Nanobody mutations against the chaperone NapD

The nanobody covered a surface of NapD, a chaperone from Alphaproteobacteria, built mostly from strands. Valines, alanines, an isoleucine and a tyrosine offered nonpolar packing there, alongside charged side chains and accessible backbone. All structures and binding effects described here came from computation, and none was measured.

Target sequence: MNSSVHIASLVVQCRPEKLGQVQTAIAAEPGTEIHAADPAGKLVVVVETATEGAITDLSFRLGHTDGVLSCNLVYHAVDDGEAAPFQGSSA

Starting nanobody: QVKLEESGGGLVQAGGSLRLSCAASGSTISRLVMGWFRQAPGKEREFVADIIGKRGYTYYADSVKGRFTIYRDNYKNTVYLQMNSLKPEDTAVYYCNAIDLLYERHYWGQGTQVTVSS

The predicted pose of the binder on its target:
Amino acid sequence: MNSSVHIASLVVQCRPEKLGQVQTAIAAEPGTEIHAADPAGKLVVVVETATEGAITDLSFRLGHTDGVLSCNLVYHAVDDGEAAPFQGSSA
Amino acid sequence: QVKLEESGGGLVQAGGSLRLSCAASGSTISRLVMGWFRQAPGKEREFVADIIGKRGYTYYADSVKGRFTIYRDNYKNTVYLQMNSLKPEDTAVYYCNAIDLLYERHYWGQGTQVTVSS
């Protein structure tokens, strides 16, 4: 019996002068990695969670982090017996 | 500008195996969502598998779970699709796909034909 593994990517836009602080805040979140970032304050965060709700909670916390202007889910996959991946925007 | 070059397609009997390769240039694949799609004649292009993140998280379409494995070699900047227990319904042109989520850019290879005879 597999436990569910959710993999999601969030695109975070922040004020460029807050980039270091935002990266530190992201690094403190469990299961996250900074997949990509640029100096203009755009980051791609990949996260592994046990539930879909944890992704929503993370998105909310990052969206309310000082210096963050937006945080949007752009990728979501579930690696278990579930059959509902979020892949529709790739084309 | 990312460029993708697929190889490894061919004709194989049902139950057989093939390994597809997609060599990338123009960016490091660890910064991209790398994946495979396929398109059979007269059908829409469909998702097969992808791999994302520095840890290499993978996801598969239900129709290929347990038979296909996606993996990558970051030093060769190449992603692979190992296809086992092939079925005639796996016959398609297989396309390598790369997505740069940071800049919202999508890249496609030209495709490689896989034909599975019964």
């Amino acid at each position: 019996m597999n436990s569910s593994v959710h993999i999601a990517s969030l695109v975070v836009q922040c004020r460029p002068e807050k980039l270091g602080q935002v990266q530190t805040a992201i690094a403190a979140e469990p299961g996250t990695e900074i997949h990509a970032a640029d100096p203009a304050g755009k980051l791609v965060v990949v996260v592994e969670t046990a539930t879909e709700g944890a992704i929503t909670d993370l998105s909310f916390r990052l969206g309310h982090t000082d210096g963050v202007l937006s945080c949007n889910l752009v990728y979501h996959a579930v690696d278990d017996g579930e059959a509902a991946p979020f892949q529709g925007s790739s084309a | 500008q990312v460029k993708l070059e697929e190889s490894g397609g061919g004709l194989v009997q049902a139950g057989g195996s093939l390994r597809l390769s997609c060599a990338a240039s123009g960016s490091t694949i660890s910064r991209l969502v790398m994946g495979w799609f396929r398109q059979a004649p007269g059908k829409e292009r469909e998702f097969v598998a992808d791999i994302i993140g520095k840890r290499g998280y993978t996801y598969y379409a239900d129709s290929v779970k347990g038979r296909f494995t996606i993996y990558r070699d970051n030093y060769k900047n190449t992603v692979y699709l190992q296809m086992n227990s092939l079925k005639p319904e796996d016959t398609a042109v297989y396309y390598c796909n790369a997505i740069d989520l940071l800049y919202e850019r999508h890249y496609w290879g030209q495709g490689t034909q896989v034909t599975v005879s019964s």

Numbering is sequential along each chain, not an antibody scheme. At the start, the binder's CDR1 loop met target H35, CDR2 reached target E33, V46, E48 and Y75, and CDR3 lay around target V44. Each trial mutated the best design so far, called the template, and was compared with it.

Trial 1 combined S30T in CDR1 with Y57I in CDR2 and ranked worse. Binder S30 had only grazed target H35, whereas Y57 had packed against target I7, V46 and E48 and hydrogen-bonded to E48. The variant could not be placed reliably. Losing the ring and hydroxyl seemed the likelier cause, though neither mutation was tested alone.

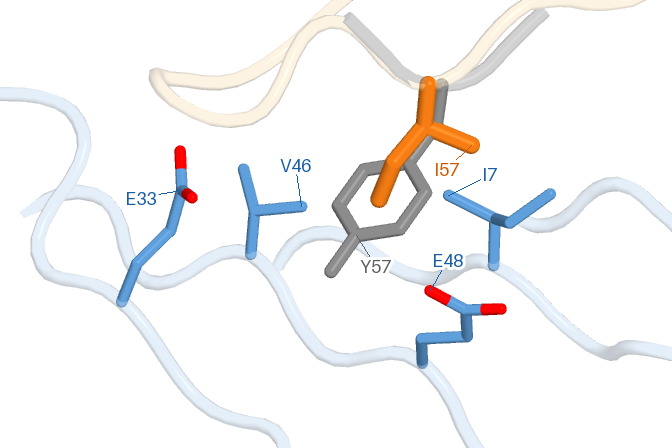
Y57I beside target I7, E33, V46 and E48, with the old side chain gray, the new one orange and target residues blue. Dashes in these pictures mark polar contacts in a single prediction; the description keeps to bonds found in a majority of the models.

In trial 2, K54Y in CDR2 was predicted to weaken binding. The lysine had rested against target E33, with a backbone hydrogen bond to that residue and another bond to the backbone of target I34. No dependable pose emerged with tyrosine, whose bulky ring perhaps suited this acidic spot less than a flexible, positive side chain.

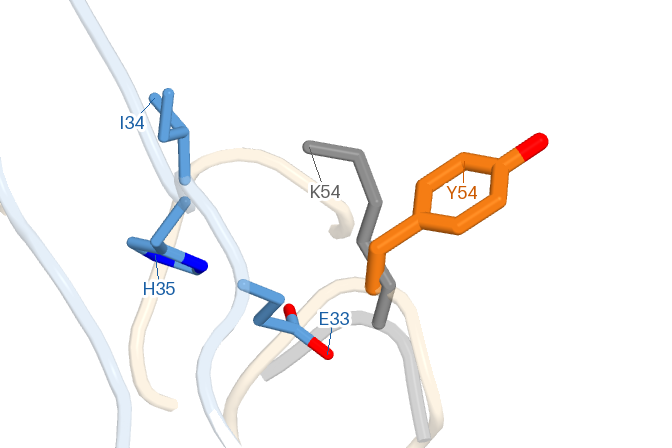
K54Y with target E33, I34 and H35.

Trial 3 placed R55P in CDR2, and predicted affinity was lower. The arginine had only brushed target E33 and E48, yet the variant's placement became uncertain. Proline may have strained the loop, besides removing a positive charge near those glutamates.

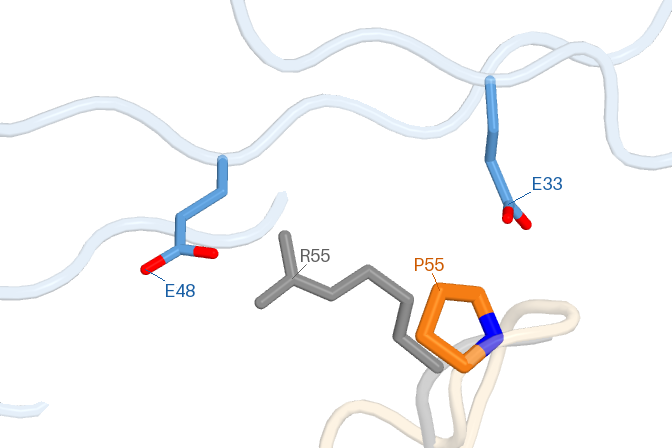
R55P with target E33 and E48.

Trial 4, R55K with L102V in CDR3, ranked worse. Binder L102 had nestled against target A36, A37, K42, L43 and V44, making a backbone hydrogen bond to K42. The variant had no reliable pose. Lysine preserved the charge at position 55, so the shorter reach of valine was a plausible but unisolated cause.

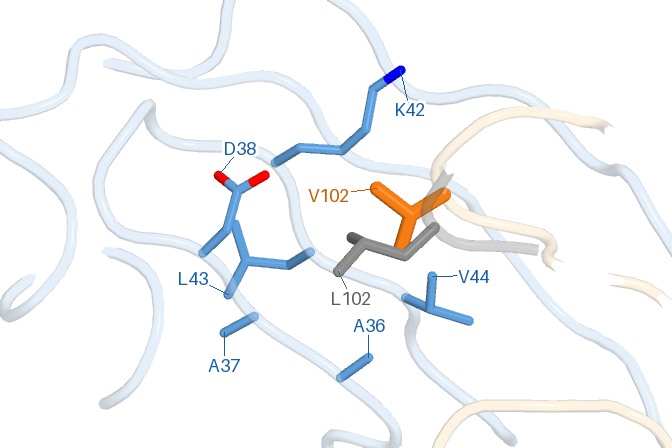
L102V among target A36, A37, D38, K42, L43 and V44.

R55E, in trial 5, was predicted to weaken binding. It reversed the charge of a side chain lying loosely by target E33 and E48, and the complex could no longer be modelled with confidence. Repulsion was a reasonable inference, although charge alone could not account for the earlier variant that carried lysine.

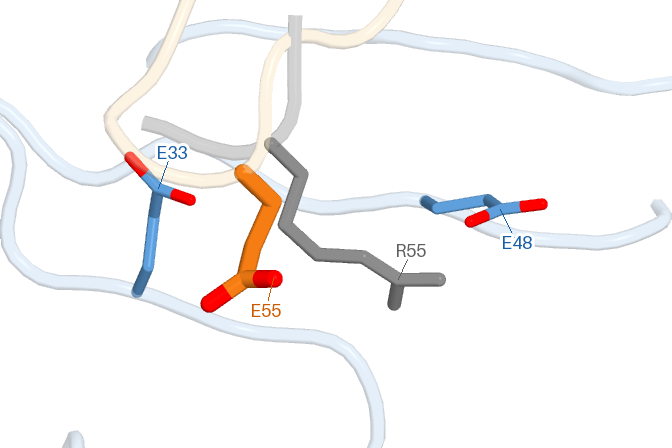
R55E with target E33 and E48.

Trial 6 introduced I99R and H106E in CDR3 and ranked better. Binder position 99 went from no steady contact to a light touch on target Y75, while position 106 lost its faint contact with target S89. Elsewhere, binder S30 gained a backbone hydrogen bond to target H35, and binder L101 stopped packing against target V74. These shifts did not clearly explain the gain. Both mutations entered the template.

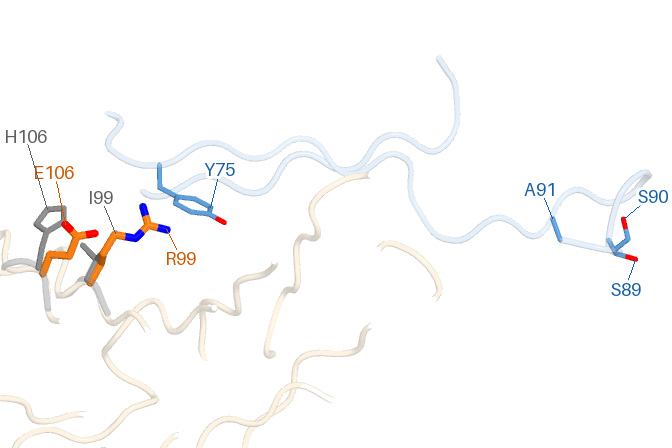
I99R and H106E with target Y75, S89, S90 and A91.

With S30L in trial 7, predicted affinity was essentially unchanged. The serine's backbone hydrogen bond to target H35 gave way to a glancing contact, suggesting that this bond mattered little. The template kept S30.

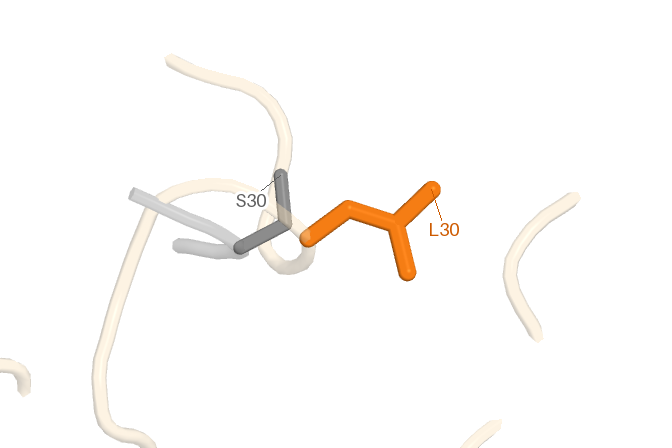
S30L, with no target residue near enough to be drawn.

Trial 8 made D50G, G53S and Y57H in CDR2 together with L102M, and ranked worse. In the template, D50 had hydrogen-bonded to target Y75, G53 had skimmed target E33, H35 and V46, and Y57 and L102 had held their starting contacts. The variant gave no trustworthy pose. With several apparent anchors altered at once, the loss could not be assigned to any one.

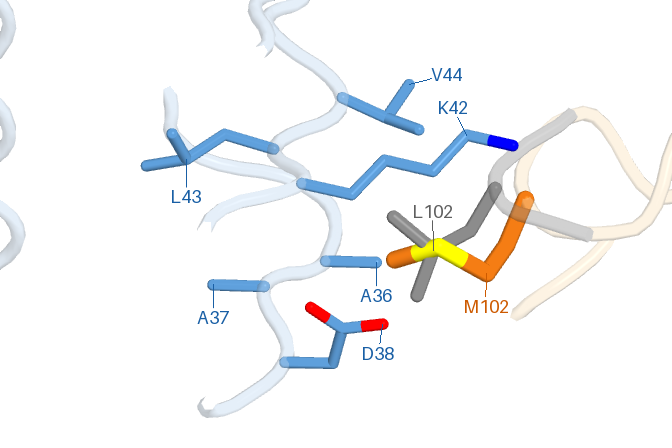
L102M among target A36, A37, D38, K42, L43 and V44.

In trial 9, V33N in CDR1 was predicted to strengthen binding. The valine had lightly touched target Y75, and the asparagine instead grazed target S9 and H35. Binder R55 began packing against target E33, while binder R31 lost its backbone hydrogen bond to H35. An amide may have suited those polar neighbours, though it formed no hydrogen bond with them. The template took on N33.

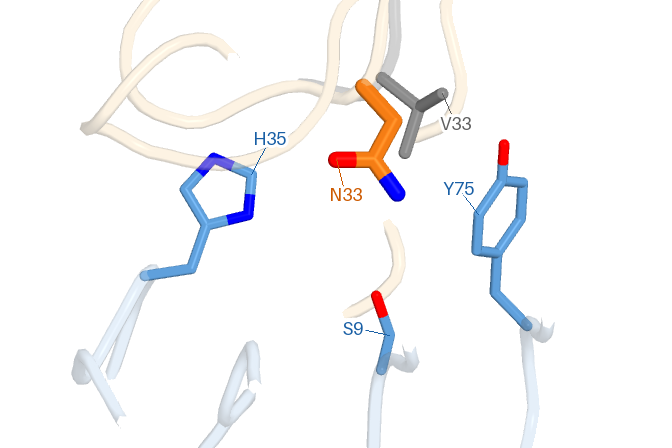
V33N with target S9, H35 and Y75.

Trial 10 joined Y59L in CDR2 with L101F, Y103R and R105E in CDR3, and predicted affinity was far higher. Binder L101 had been packing against target V44 and, once more, V74. Phenylalanine kept both and added target S9 and Y75. Binder position 59 retained target A77 and D79 but traded V78 for I7. Position 103 lost a slight contact with target D38, and position 105 had no steady partner before or after. Broader coverage of the strands by the aromatic ring was a plausible explanation, but no variant isolated it. All four mutations were carried forward.

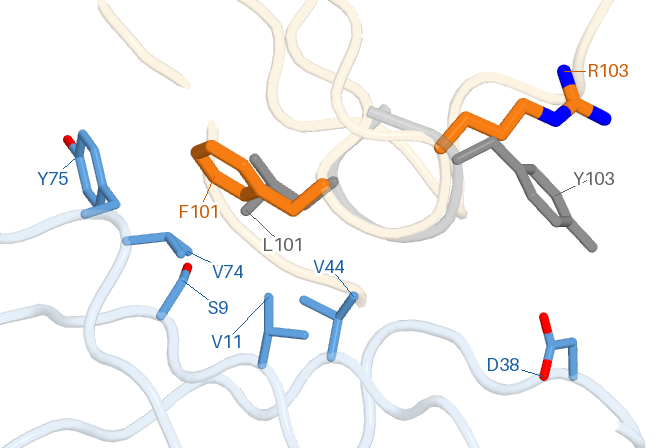
L101F and Y103R with target S9, V11, D38, V44, V74 and Y75.

Trial 11, with I52V, R55Y and L59V in CDR2 and E104M in CDR3, ranked far worse. By then binder R55 formed a salt bridge and a backbone hydrogen bond with target E33, and binder E104 formed a salt bridge with target K42. The mutations removed both binder charges and shortened side chains that had packed against target I7, Y75, A77 and D79. No reliable placement remained, possibly because the ion pairs were gone.

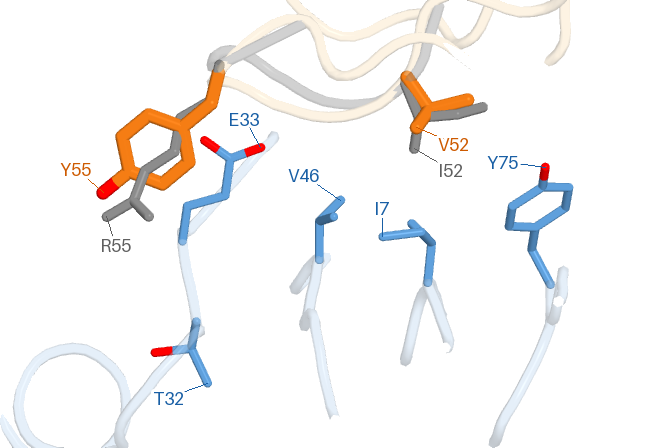
R55Y and I52V laid onto the template's pose, with target I7, T32, E33, V46 and Y75.

In trial 12, L32V in CDR1 with G53S and Y57A was predicted to weaken binding greatly. Some contacts actually grew from light touches: binder V32 made a backbone hydrogen bond to target H35, and S53 hydrogen-bonded to target E33 and packed against V46. Binder K54 also gained packing against E33. However, A57 hardly reached target I7 and E48, where the tyrosine had rested. The missing ring may have outweighed those additions.

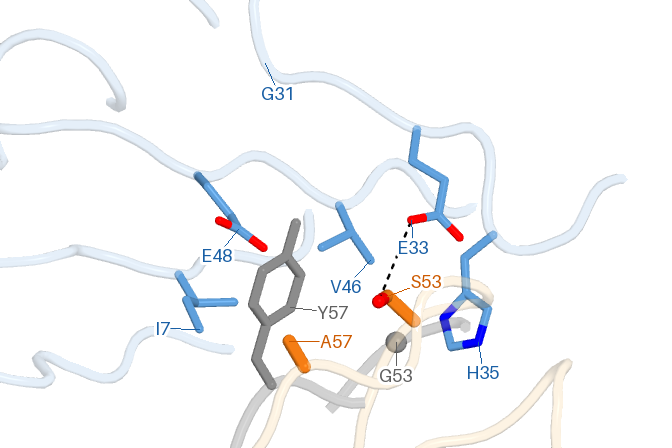
Y57A and G53S with target I7, G31, E33, H35, V46 and E48.

Trial 13 combined R31I and N33V in CDR1 with I52V and ranked better. The pose shifted. Binder position 31 exchanged packing on target A36 for a backbone hydrogen bond to H35, the restored V33 left target S9 and H35 to pack against Y75, and V52 kept target I7 and Y75. Binder L32 settled against target H35 and V46, and K54 against target E33. Binder S30 and R55 lost backbone hydrogen bonds, and K54 lost its packing on H35. Given trial 9, the preference at binder position 33 may have depended on its neighbours. All three mutations joined the template.

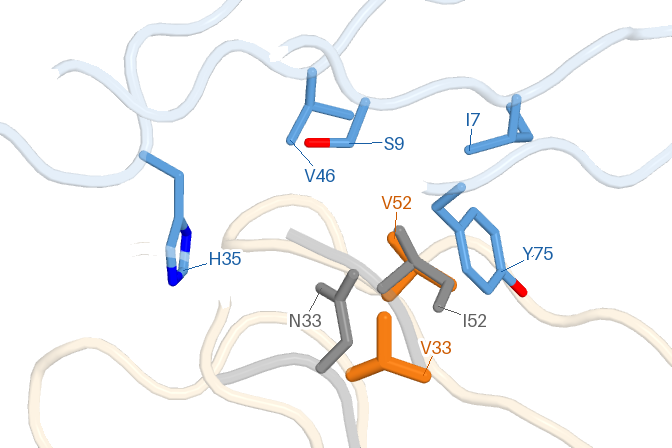
I52V and N33V with target I7, S9, H35, V46 and Y75.

Trial 14 tested L102K, and predicted affinity was far lower. The leucine had fitted against target A36, A37, D38, K42 and V44, with a backbone hydrogen bond to K42. The lysine variant could not be positioned with confidence. Despite the nearby aspartate, burying a positive charge among nonpolar groups and beside another lysine was probably costly.

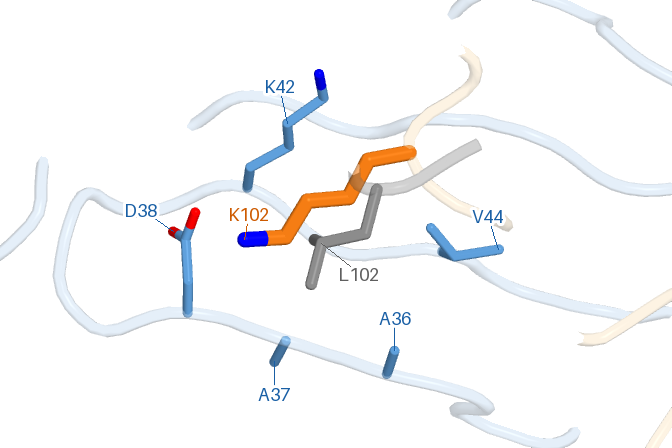
L102K laid onto the template's pose, with target A36, A37, D38, K42 and V44.

S30G, in trial 15, ranked worse. Serine had brushed target H35 and A36, and glycine brushed only H35. Binder L102 lost its packing against A36, while binder K54 gained some against H35. Since leucine had been tolerated at position 30 in an earlier template, added loop flexibility seemed a likelier cause than the missing hydroxyl.

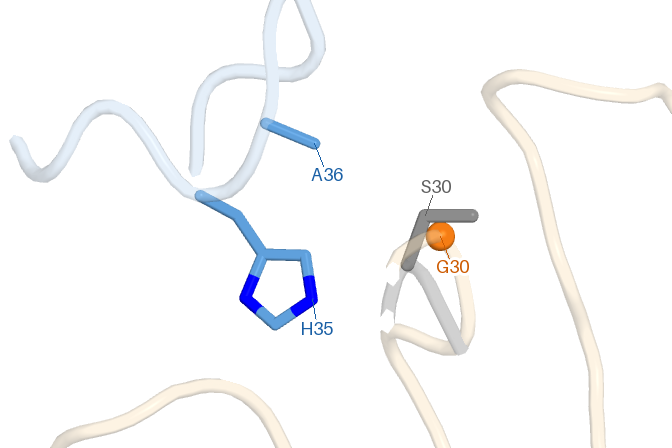
S30G with target H35 and A36.

Trial 16 made L32P, G53K and L59R, which together were predicted to weaken binding sharply. Binder L32 had packed against target H35 and V46, G53 had grazed target E33 and H35, and L59 had lain on target A77 and D79. The variant yielded no dependable pose. Backbone strain from proline, crowding by lysine or lost leucine packing could each have contributed.

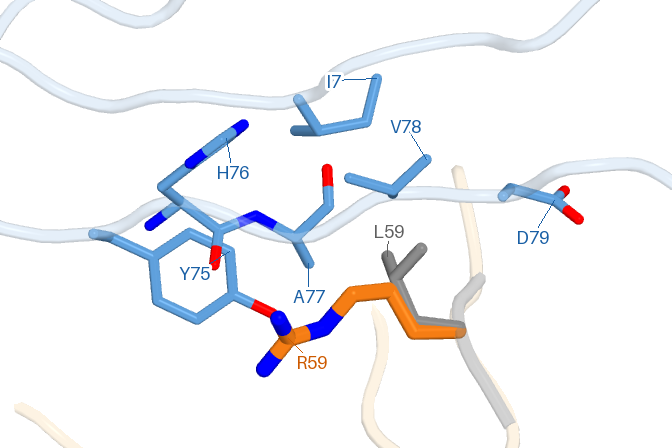
L59R laid onto the template's pose, with target I7, Y75, H76, A77, V78 and D79.

The best design was the template from trial 13, carrying R31I, I52V, Y59L, I99R, L101F, Y103R, R105E and H106E, with position 33 back at valine. It ranked far better than the start, and its interface was predicted with confidence.

Final nanobody: QVKLEESGGGLVQAGGSLRLSCAASGSTISILVMGWFRQAPGKEREFVADIVGKRGYTLYADSVKGRFTIYRDNYKNTVYLQMNSLKPEDTAVYYCNARDFLREEEYWGQGTQVTVSS

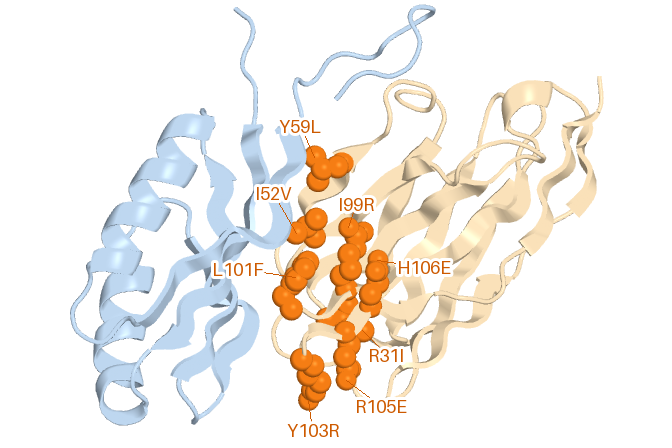
The whole final complex, with the target pale blue, the binder pale orange and side chains that differ from the start as orange spheres.

Overall, the predictions favored a binder that covered NapD's strands with nonpolar side chains. In CDR3, that meant leucine at 102 against target A36, A37 and V44 and, as part of a combined change, phenylalanine at 101 across target V44, V74 and Y75. Binder Y57 supplied a ring for target I7 and V46 and a hydrogen bond to E48, while aliphatic residues at binder 32, 33, 52 and 59 completed the packing.

Around that patch, the favored design offered complementary polar groups: binder K54 and R55 near target E33, D50 bonded to target Y75, E104 paired with target K42, and framework K65 paired with target D80. The predictions disfavored lysine at binder 102, tyrosine at 54, proline or glutamate at 55 and glycine at 30. Every variant that replaced binder Y57 or G53 also ranked worse, though always with other mutations present.